Designing a minibinder against a polyketide cyclase

A tryptophan sits on a helix of a polyketide cyclase from Pseudomonadota, in a site that also takes in a loop bearing phenylalanine and methionine and a more polar stretch of serine, asparagine and lysine. This is the target for a 68-residue minibinder.

Target sequence: MKTSQLTAKTLSAAALAAAMISSPALAQTAMTSDAARQLVEPFYSMLTQPGTKDVRAIAEKFLTPEWKSYSDDTNFKGREAFINQVMGFGKLIPDLKWEIREVMVAGDRVVVRSTFSGTPQGPMFGMPTNGKSFQAMAIDIHTLQNGKSVAVYHIEDWASALRQLSVK

Starting binder: EVDFDLPGLSPRERLRVYIAYYLNHGNPRAAARLIRRTTDPAEREYARRAFRSFARLMGLDPEEILRQ

Here is the predicted structure of the unmutated complex.
Amino acid sequence: MKTSQLTAKTLSAAALAAAMISSPALAQTAMTSDAARQLVEPFYSMLTQPGTKDVRAIAEKFLTPEWKSYSDDTNFKGREAFINQVMGFGKLIPDLKWEIREVMVAGDRVVVRSTFSGTPQGPMFGMPTNGKSFQAMAIDIHTLQNGKSVAVYHIEDWASALRQLSVK
Amino acid sequence: EVDFDLPGLSPRERLRVYIAYYLNHGNPRAAARLIRRTTDPAEREYARRAFRSFARLMGLDPEEILRQ
């Protein structure tokens, strides 16, 4: 504990001891990046090779029933639609891989920068892919409450991914 | 509105990609706007067919969305 680093002097009757133990340690209750990484790991586990996972069980454990996935300030999908989308991506891209690259904590928000990659076995967003692979960056901003995600704002570099997958 | 700058796609392939993208991102209104702004009647009918196909796969009612 760093609060006890004294250089040969004793705290006087005007002692600062009560001030030292009150607020800063509780402000530290924000997760470390390592703890945040472990907490959000299930989200990326269900996005990696979803066809090999119980996506619904993982999603229902980590995501609240009212969870929303925002693609911008106003457009979103709910938990059920997200589960269906993830299972659909798992079928289309059996080797889908979603790797956390870094995690940052800001209050009740956890920001995740990740790399996602795969080899679609058919059209991606209706675009023919002919067995090509892609790798692209994504960013997610999770809002957490009591160890569960209540919302995410997200962006994926689909422009780069679709260019890599384009057959000409 | 997004622009992927995807060279080598035919106009119909581009319509499919943007429609599917908007629907996958919870933005069916942007997909419907794209259909309305497609001025060539044959291309617009193609876009409507693609929209209906993707919307049904995602559990949406395409006719409700298109009526706006």

Every structure and every effect on binding described here is computed, not measured. Each mutant alters the binder and is compared with the reference, the best design so far, beginning with the starting binder.

What happens with Leu9Ile/Tyr21Ser, in the binder's opening loop and first helix?

Result: Predicted binding is reduced. In the reference, Leu9 rests on target Met127, and Tyr21 lies against target Phe125 and Trp158. The mutant cannot be placed reliably on the target. Serine is too small to span two aromatic rings, a plausible cause, though the reshaped side chain at position 9 may contribute.

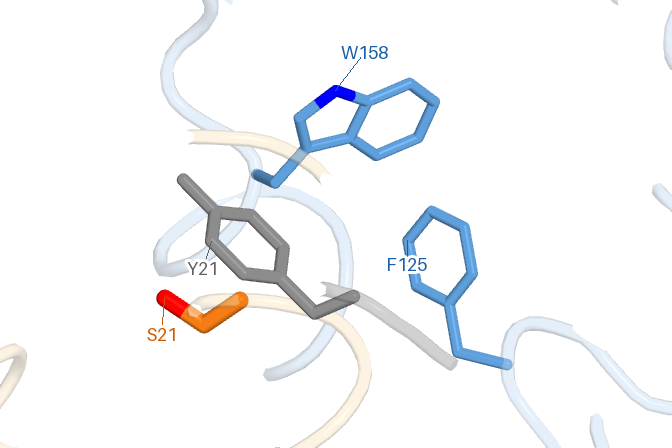
Tyr21Ser beside Phe125 and Trp158, with the old side chain gray, the new one orange and target residues blue. Each close-up shows one of several predicted models, with close polar atoms joined by dashes; the text follows the consensus of the predictions, so the two can differ.

How does Phe4Leu/Asn24His/His25Asn fare?

Result: It is predicted to impair binding. Phe4 covers Trp158, Ala159 and Leu162 on the target's helix. Asn24 touches target Phe125 and hydrogen bonds to target Lys77 and Gln85, while His25 bonds through its backbone to target Ser71. With all three replaced, the binding mode is uncertain and no single mutation can be blamed.

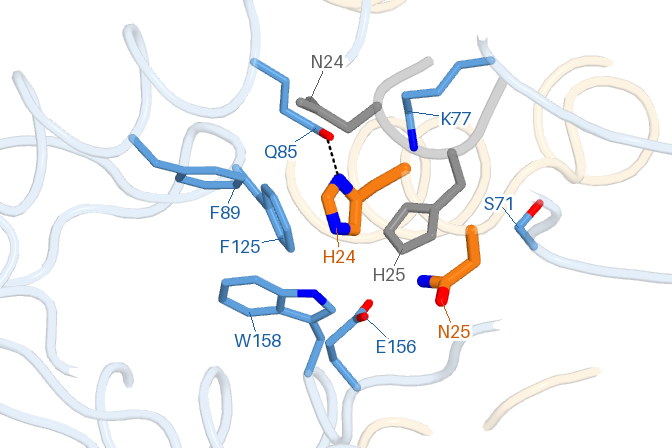
Asn24His and His25Asn among target residues including Ser71, Lys77, Gln85 and Phe125.

And Arg16Glu/Asn24His, both in the first helix?

Result: The pair is predicted to be harmful, and gives no dependable pose. Arg16 donates a hydrogen bond to the backbone of target Gly126, which glutamate cannot do. That loss may matter here, as may the bulkier ring at position 24.

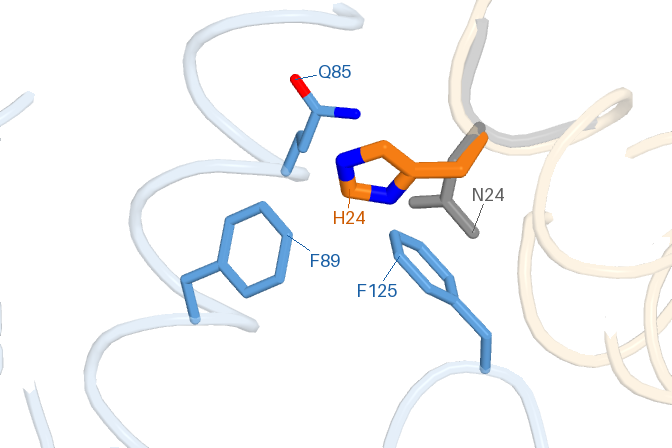
Asn24His with target Gln85, Phe89 and Phe125.

What about two alanines, Glu13Ala/Tyr21Ala?

Result: Predicted binding is sharply reduced, with no clear docking arrangement. Glu13 only grazes target Pro128, so suspicion falls on removing the Tyr21 ring from target Phe125 and Trp158, as in the serine mutant.

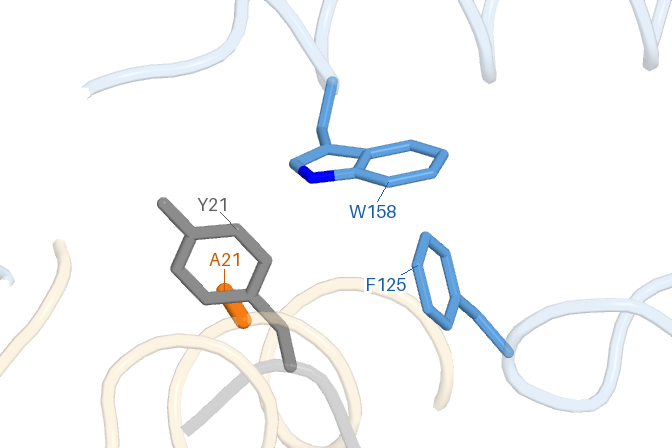
Tyr21Ala next to target Phe125 and Trp158.

What does Leu6Gly/Glu13Val do?

Result: It is predicted to impair binding severely. Leu6, in the opening loop, leans on target Leu162 and Arg163. Glycine removes that side chain and loosens the loop, while valine suits a helix less well than glutamate. Either might explain why the complex becomes uncertain.

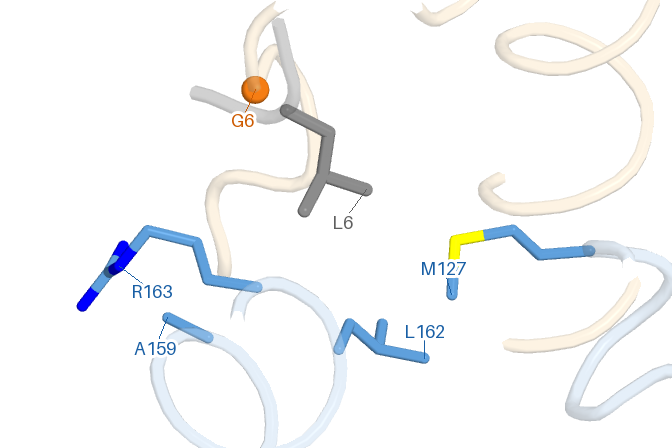
Leu6Gly laid onto the reference pose, near target Met127, Ala159, Leu162 and Arg163.

How do Ala20Asn/Asn27Glu, in the first helix and the following loop, affect the design?

Result: Predicted binding is reduced. Ala20 sits against target Phe125, and Asn27 against target Asn75. Asparagine brings a short polar group to an aromatic surface, and glutamate may bring negative charge near target Asp72. These remain guesses, since the mutant has no trustworthy placement.

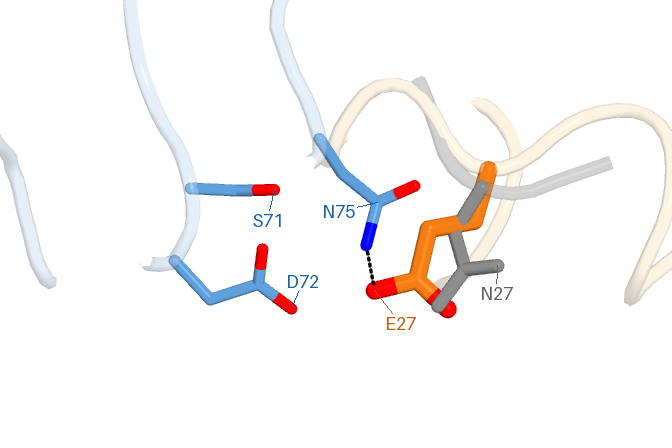
Asn27Glu with target Ser71, Asp72 and Asn75.

What comes of Pro7Ser/Val17Thr?

Result: This is predicted to be very harmful, and no convincing complex forms. Val17 touches target Met127, and threonine keeps its shape but trades a methyl for a hydroxyl, probably a poor match for a nonpolar partner. Pro7 only brushes target Ser166, yet it may stiffen the binder's loop.

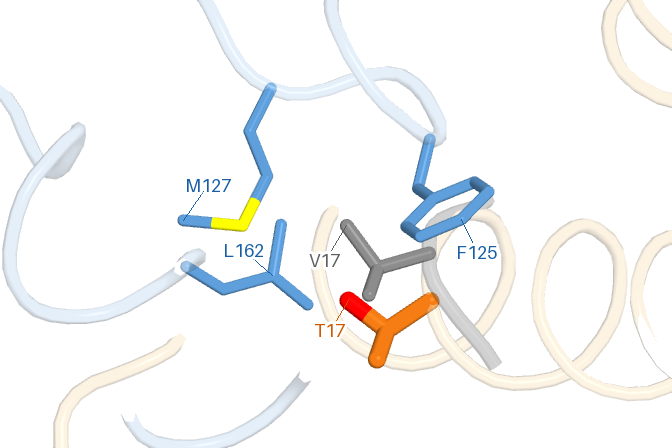
Val17Thr near target Phe125, Met127 and Leu162.

What if the first helix takes two leucines, Glu13Leu/Ala20Leu?

Result: Predicted binding is greatly reduced. Position 13 lies at the fringe by target Pro128, and position 20 faces target Phe125. Leucine might seem a natural partner for that ring, but the pose becomes unreliable, and the contacts do not say why.

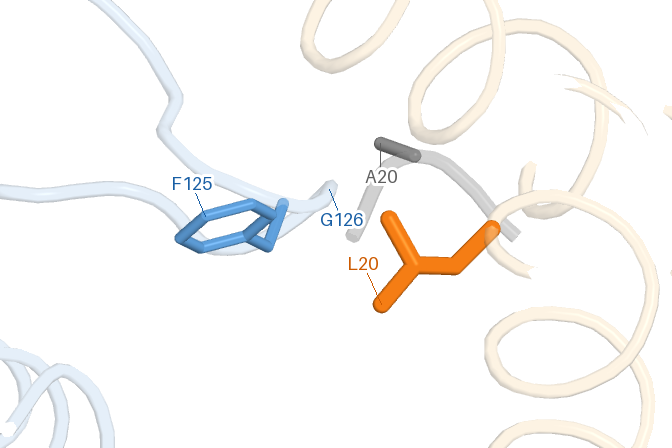
Ala20Leu beside target Phe125 and Gly126.

Does Ala20Leu/Asn24Asp/Phe54Leu help or hurt?

Result: It is predicted to impair binding, again without a settled pose. Aspartate removes the side-chain hydrogen bond donor of Asn24 and puts a charge beside target Phe125, which may be costly. Leu20 is also suspect, whereas Phe54, in the third helix, scarcely reaches target Gly126.

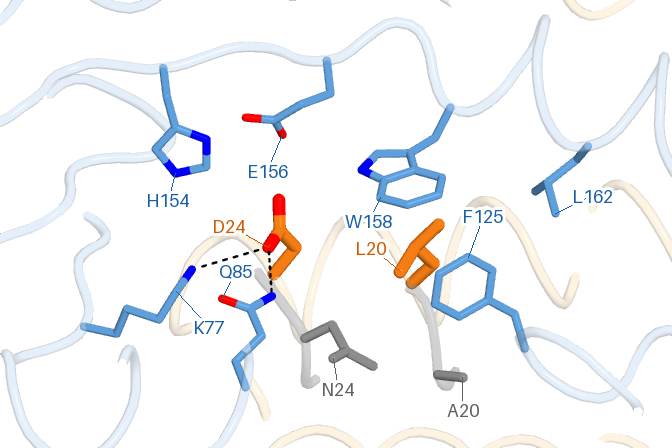
Asn24Asp and Ala20Leu among target residues including Lys77, Gln85, Phe125 and Glu156.

What is the effect of Gly26Asp/Phe54His?

Result: Predicted binding is improved, and this mutant becomes the reference. Gly26, in the loop after the first helix, hardly meets target Asn75 and Phe76. Asp26 nestles against both, hydrogen bonds to target Ser71 and forms a salt bridge with target Lys77. His54 makes no lasting target contact, so the aspartate is the likelier source of the gain. Two hydrogen bonds disappear: Arg16 to target Gly126, and the side chain of Asn24 to target Gln85.

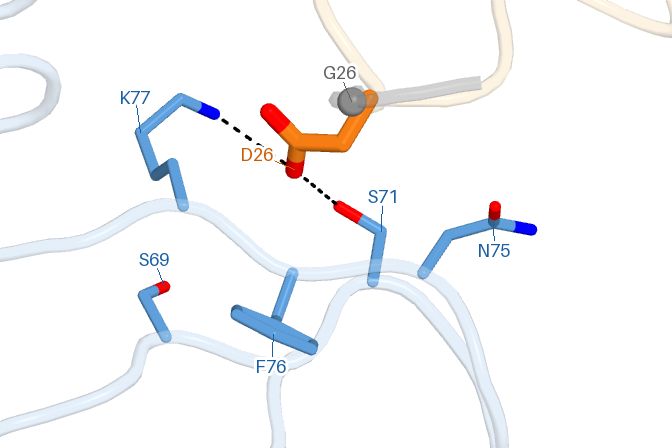
Gly26Asp with target Ser69, Ser71, Asn75, Phe76 and Lys77.

How does the new reference take Phe4Trp/Val17Ala?

Result: The pair is predicted to be harmful. Trp4 keeps target Ala159 and Leu162 but, despite its size, loses Trp158. Ala17 no longer reaches target Met127. Leu9 picks up target Ser166, but Tyr21 leaves target Phe125 and Asp26 loses its bond to target Ser71, suggesting a shift across the interface.

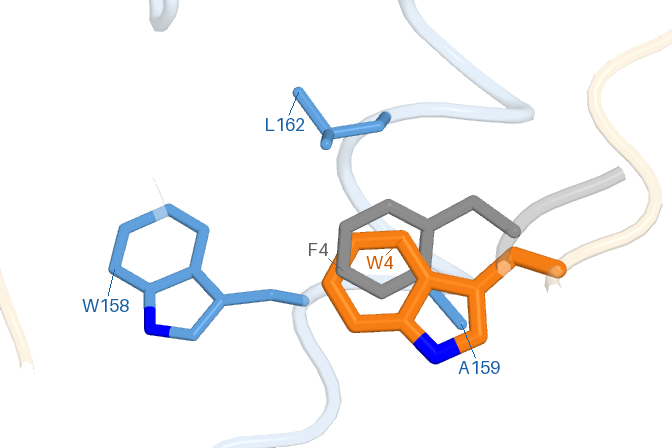
Phe4Trp near target Trp158, Ala159 and Leu162.

What about Leu6Tyr/Pro7Lys/Asp26Phe, all in loops?

Result: Predicted binding is steeply reduced, and the placement is uncertain. Phenylalanine can make neither the salt bridge to target Lys77 nor the side-chain bond to target Ser71. Tyr6 may also crowd target Leu162, and Lys7 removes the proline's restraint on the loop.

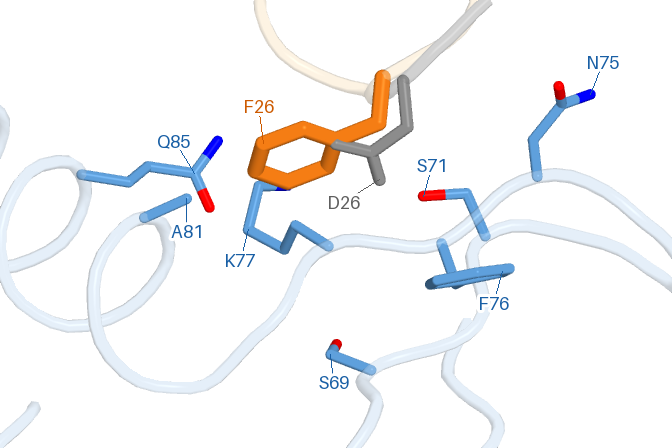
Asp26Phe laid onto the reference pose, with target residues including Ser71, Asn75, Phe76 and Lys77.

How does Leu9Val/Glu13Leu/Asn27His turn out?

Result: It is predicted to impair binding. Valine may be too short to replace Leu9 on target Met127, and histidine may fit target Asn75 less well than Asn27 does. Glu13 has no persistent target contact to lose. With no reliable pose, the effects cannot be separated.

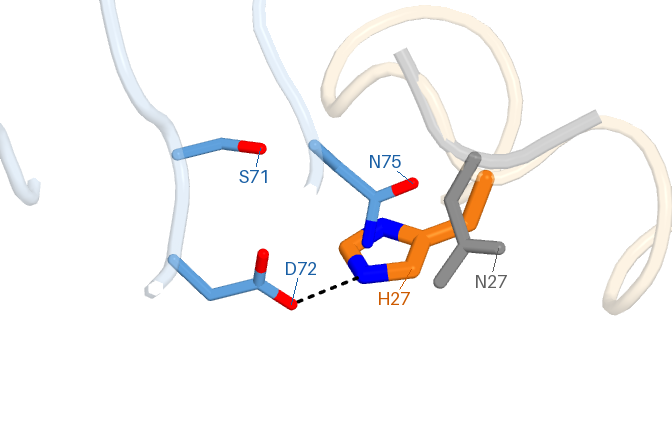
Asn27His with target Ser71, Asp72 and Asn75.

What if the first helix takes two glutamines, Glu13Gln/Ala20Gln?

Result: The pair is predicted to be helpful and is carried forward. Gln20 keeps the contact with target Phe125 and adds a hydrogen bond to the backbone of target Gly126, while Gln13 merely skims target Pro128. Glutamine may suit position 20 because it combines reach with a polar tip: asparagine is shorter, and leucine has no such tip.

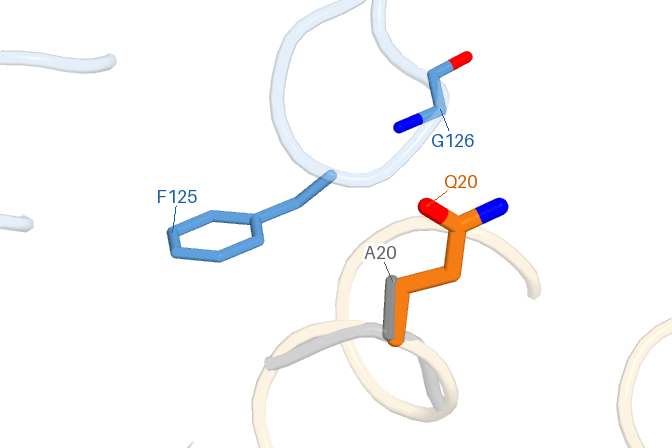
Ala20Gln beside target Phe125 and Gly126.

What do the aromatic mutations Phe4Tyr/Leu6Trp bring?

Result: Predicted binding is strongly reduced, leaving no credible pose. Phe4 and Leu6 share the stretch of target helix from Trp158 to Arg163. An added hydroxyl and a much larger ring may be more than that space accepts.

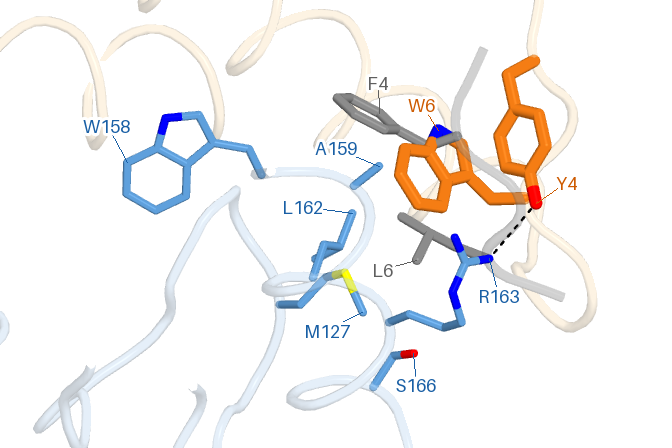
Leu6Trp and Phe4Tyr with target residues including Trp158, Ala159, Leu162 and Arg163.

And Phe4His/Asp5Glu/Tyr21Trp?

Result: These are predicted to impair binding badly, and the binder's position is ill defined. Histidine puts a polar ring on the nonpolar patch around target Ala159, and tryptophan may be too broad to replace Tyr21 against target Phe125 and Trp158. Asp5 has only a glancing contact with target Arg163.

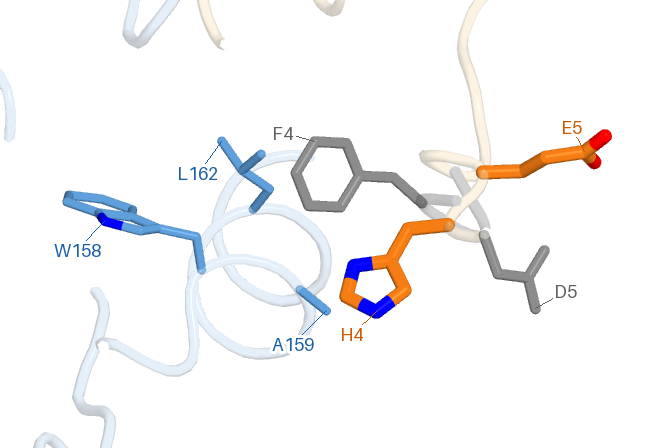
Phe4His and Asp5Glu laid onto the reference pose, near target Trp158, Ala159 and Leu162.

How does Phe4Leu/Arg16Glu/Asn24His fare on the current reference?

Result: Predicted binding is improved, and the mutant becomes the reference. His24 keeps the backbone bonds to target Lys77 and Gln85, restores a side-chain bond to Gln85, and lies against Gln85, Phe89 and Phe125. Leu4 gives up target Trp158 and Leu162 but retains Ala159 and gains a backbone bond to Arg163. Glu16 has little target contact, and Val17 now reaches target Phe125.

All three mutations appeared in unfavorable mutants of the starting binder, so context matters. Arg16 has since lost its bond to target Gly126, and Gln20 supplies one, perhaps making the arginine dispensable.

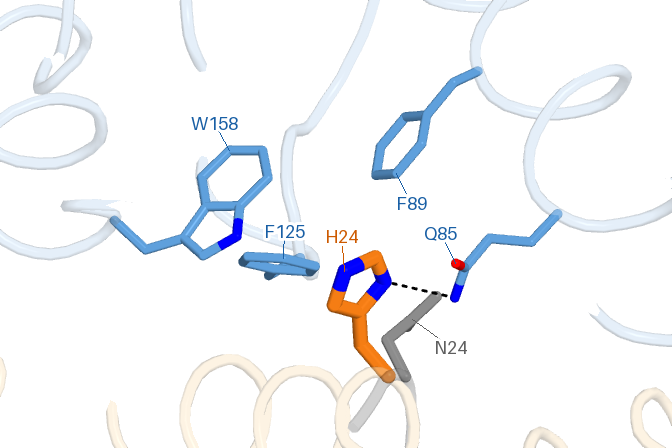
Asn24His with target Gln85, Phe89, Phe125 and Trp158.

What follows from His25Asn/Pro28Tyr, at the ends of the first and second helices?

Result: The pair is predicted to be very harmful. Asn25 keeps the contacts with target Ser71, and Tyr28, like the proline, has no stable target partner. His24 gains a hydrogen bond and packing with target Trp158, and Glu16 meets target Gly126. However, Gln20 loses its bond to target Gly126 and Asp26 its bond to target Ser71. Those losses may contribute, though the contacts do not fully explain so large a drop.

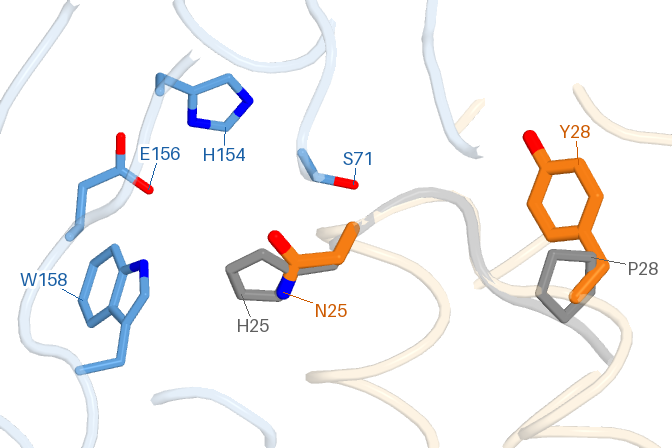
His25Asn and Pro28Tyr with target Ser71, His154, Glu156 and Trp158.

The best design therefore carries Phe4Leu/Glu13Gln/Arg16Glu/Ala20Gln/Asn24His/Gly26Asp/Phe54His. Its predicted binding is much improved over the start, and its interface is modelled with confidence.

Final binder: EVDLDLPGLSPRQRLEVYIQYYLHHDNPRAAARLIRRTTDPAEREYARRAFRSHARLMGLDPEEILRQ

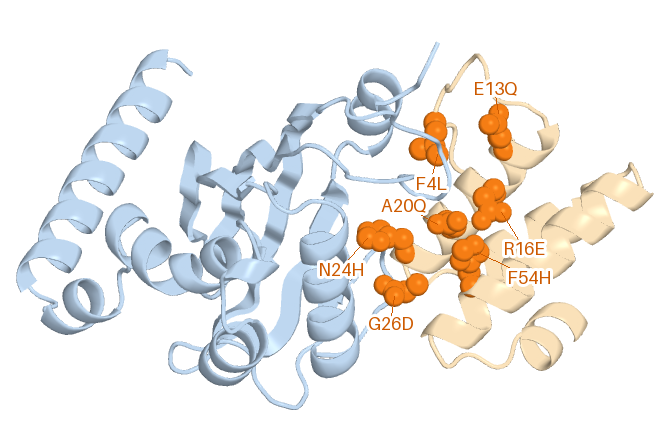
The final complex, with the target pale blue, the binder pale orange and side chains that differ from the start as orange spheres.

What does this target want from a binder? Since mutations always came in groups, preferences at single positions are inferences. The predictions favor medium-sized nonpolar side chains at binder positions 4, 6, 9 and 17, facing target Ala159, Leu162, Met127 and Phe125, with Tyr21 spanning target Phe125 and Trp158. They also favor side chains that both pack and make polar bonds: Gln20 at target Phe125 and Gly126, His24 at target Gln85 and Phe89, and Asp26 at target Ser71 and Lys77. Binder His25 and Asn27 complete that polar edge.

The predictions disfavor shrinking or enlarging Tyr21, putting larger aromatics at binder positions 4 and 6, making position 17 smaller or polar, and placing leucine at 20 or phenylalanine at 26.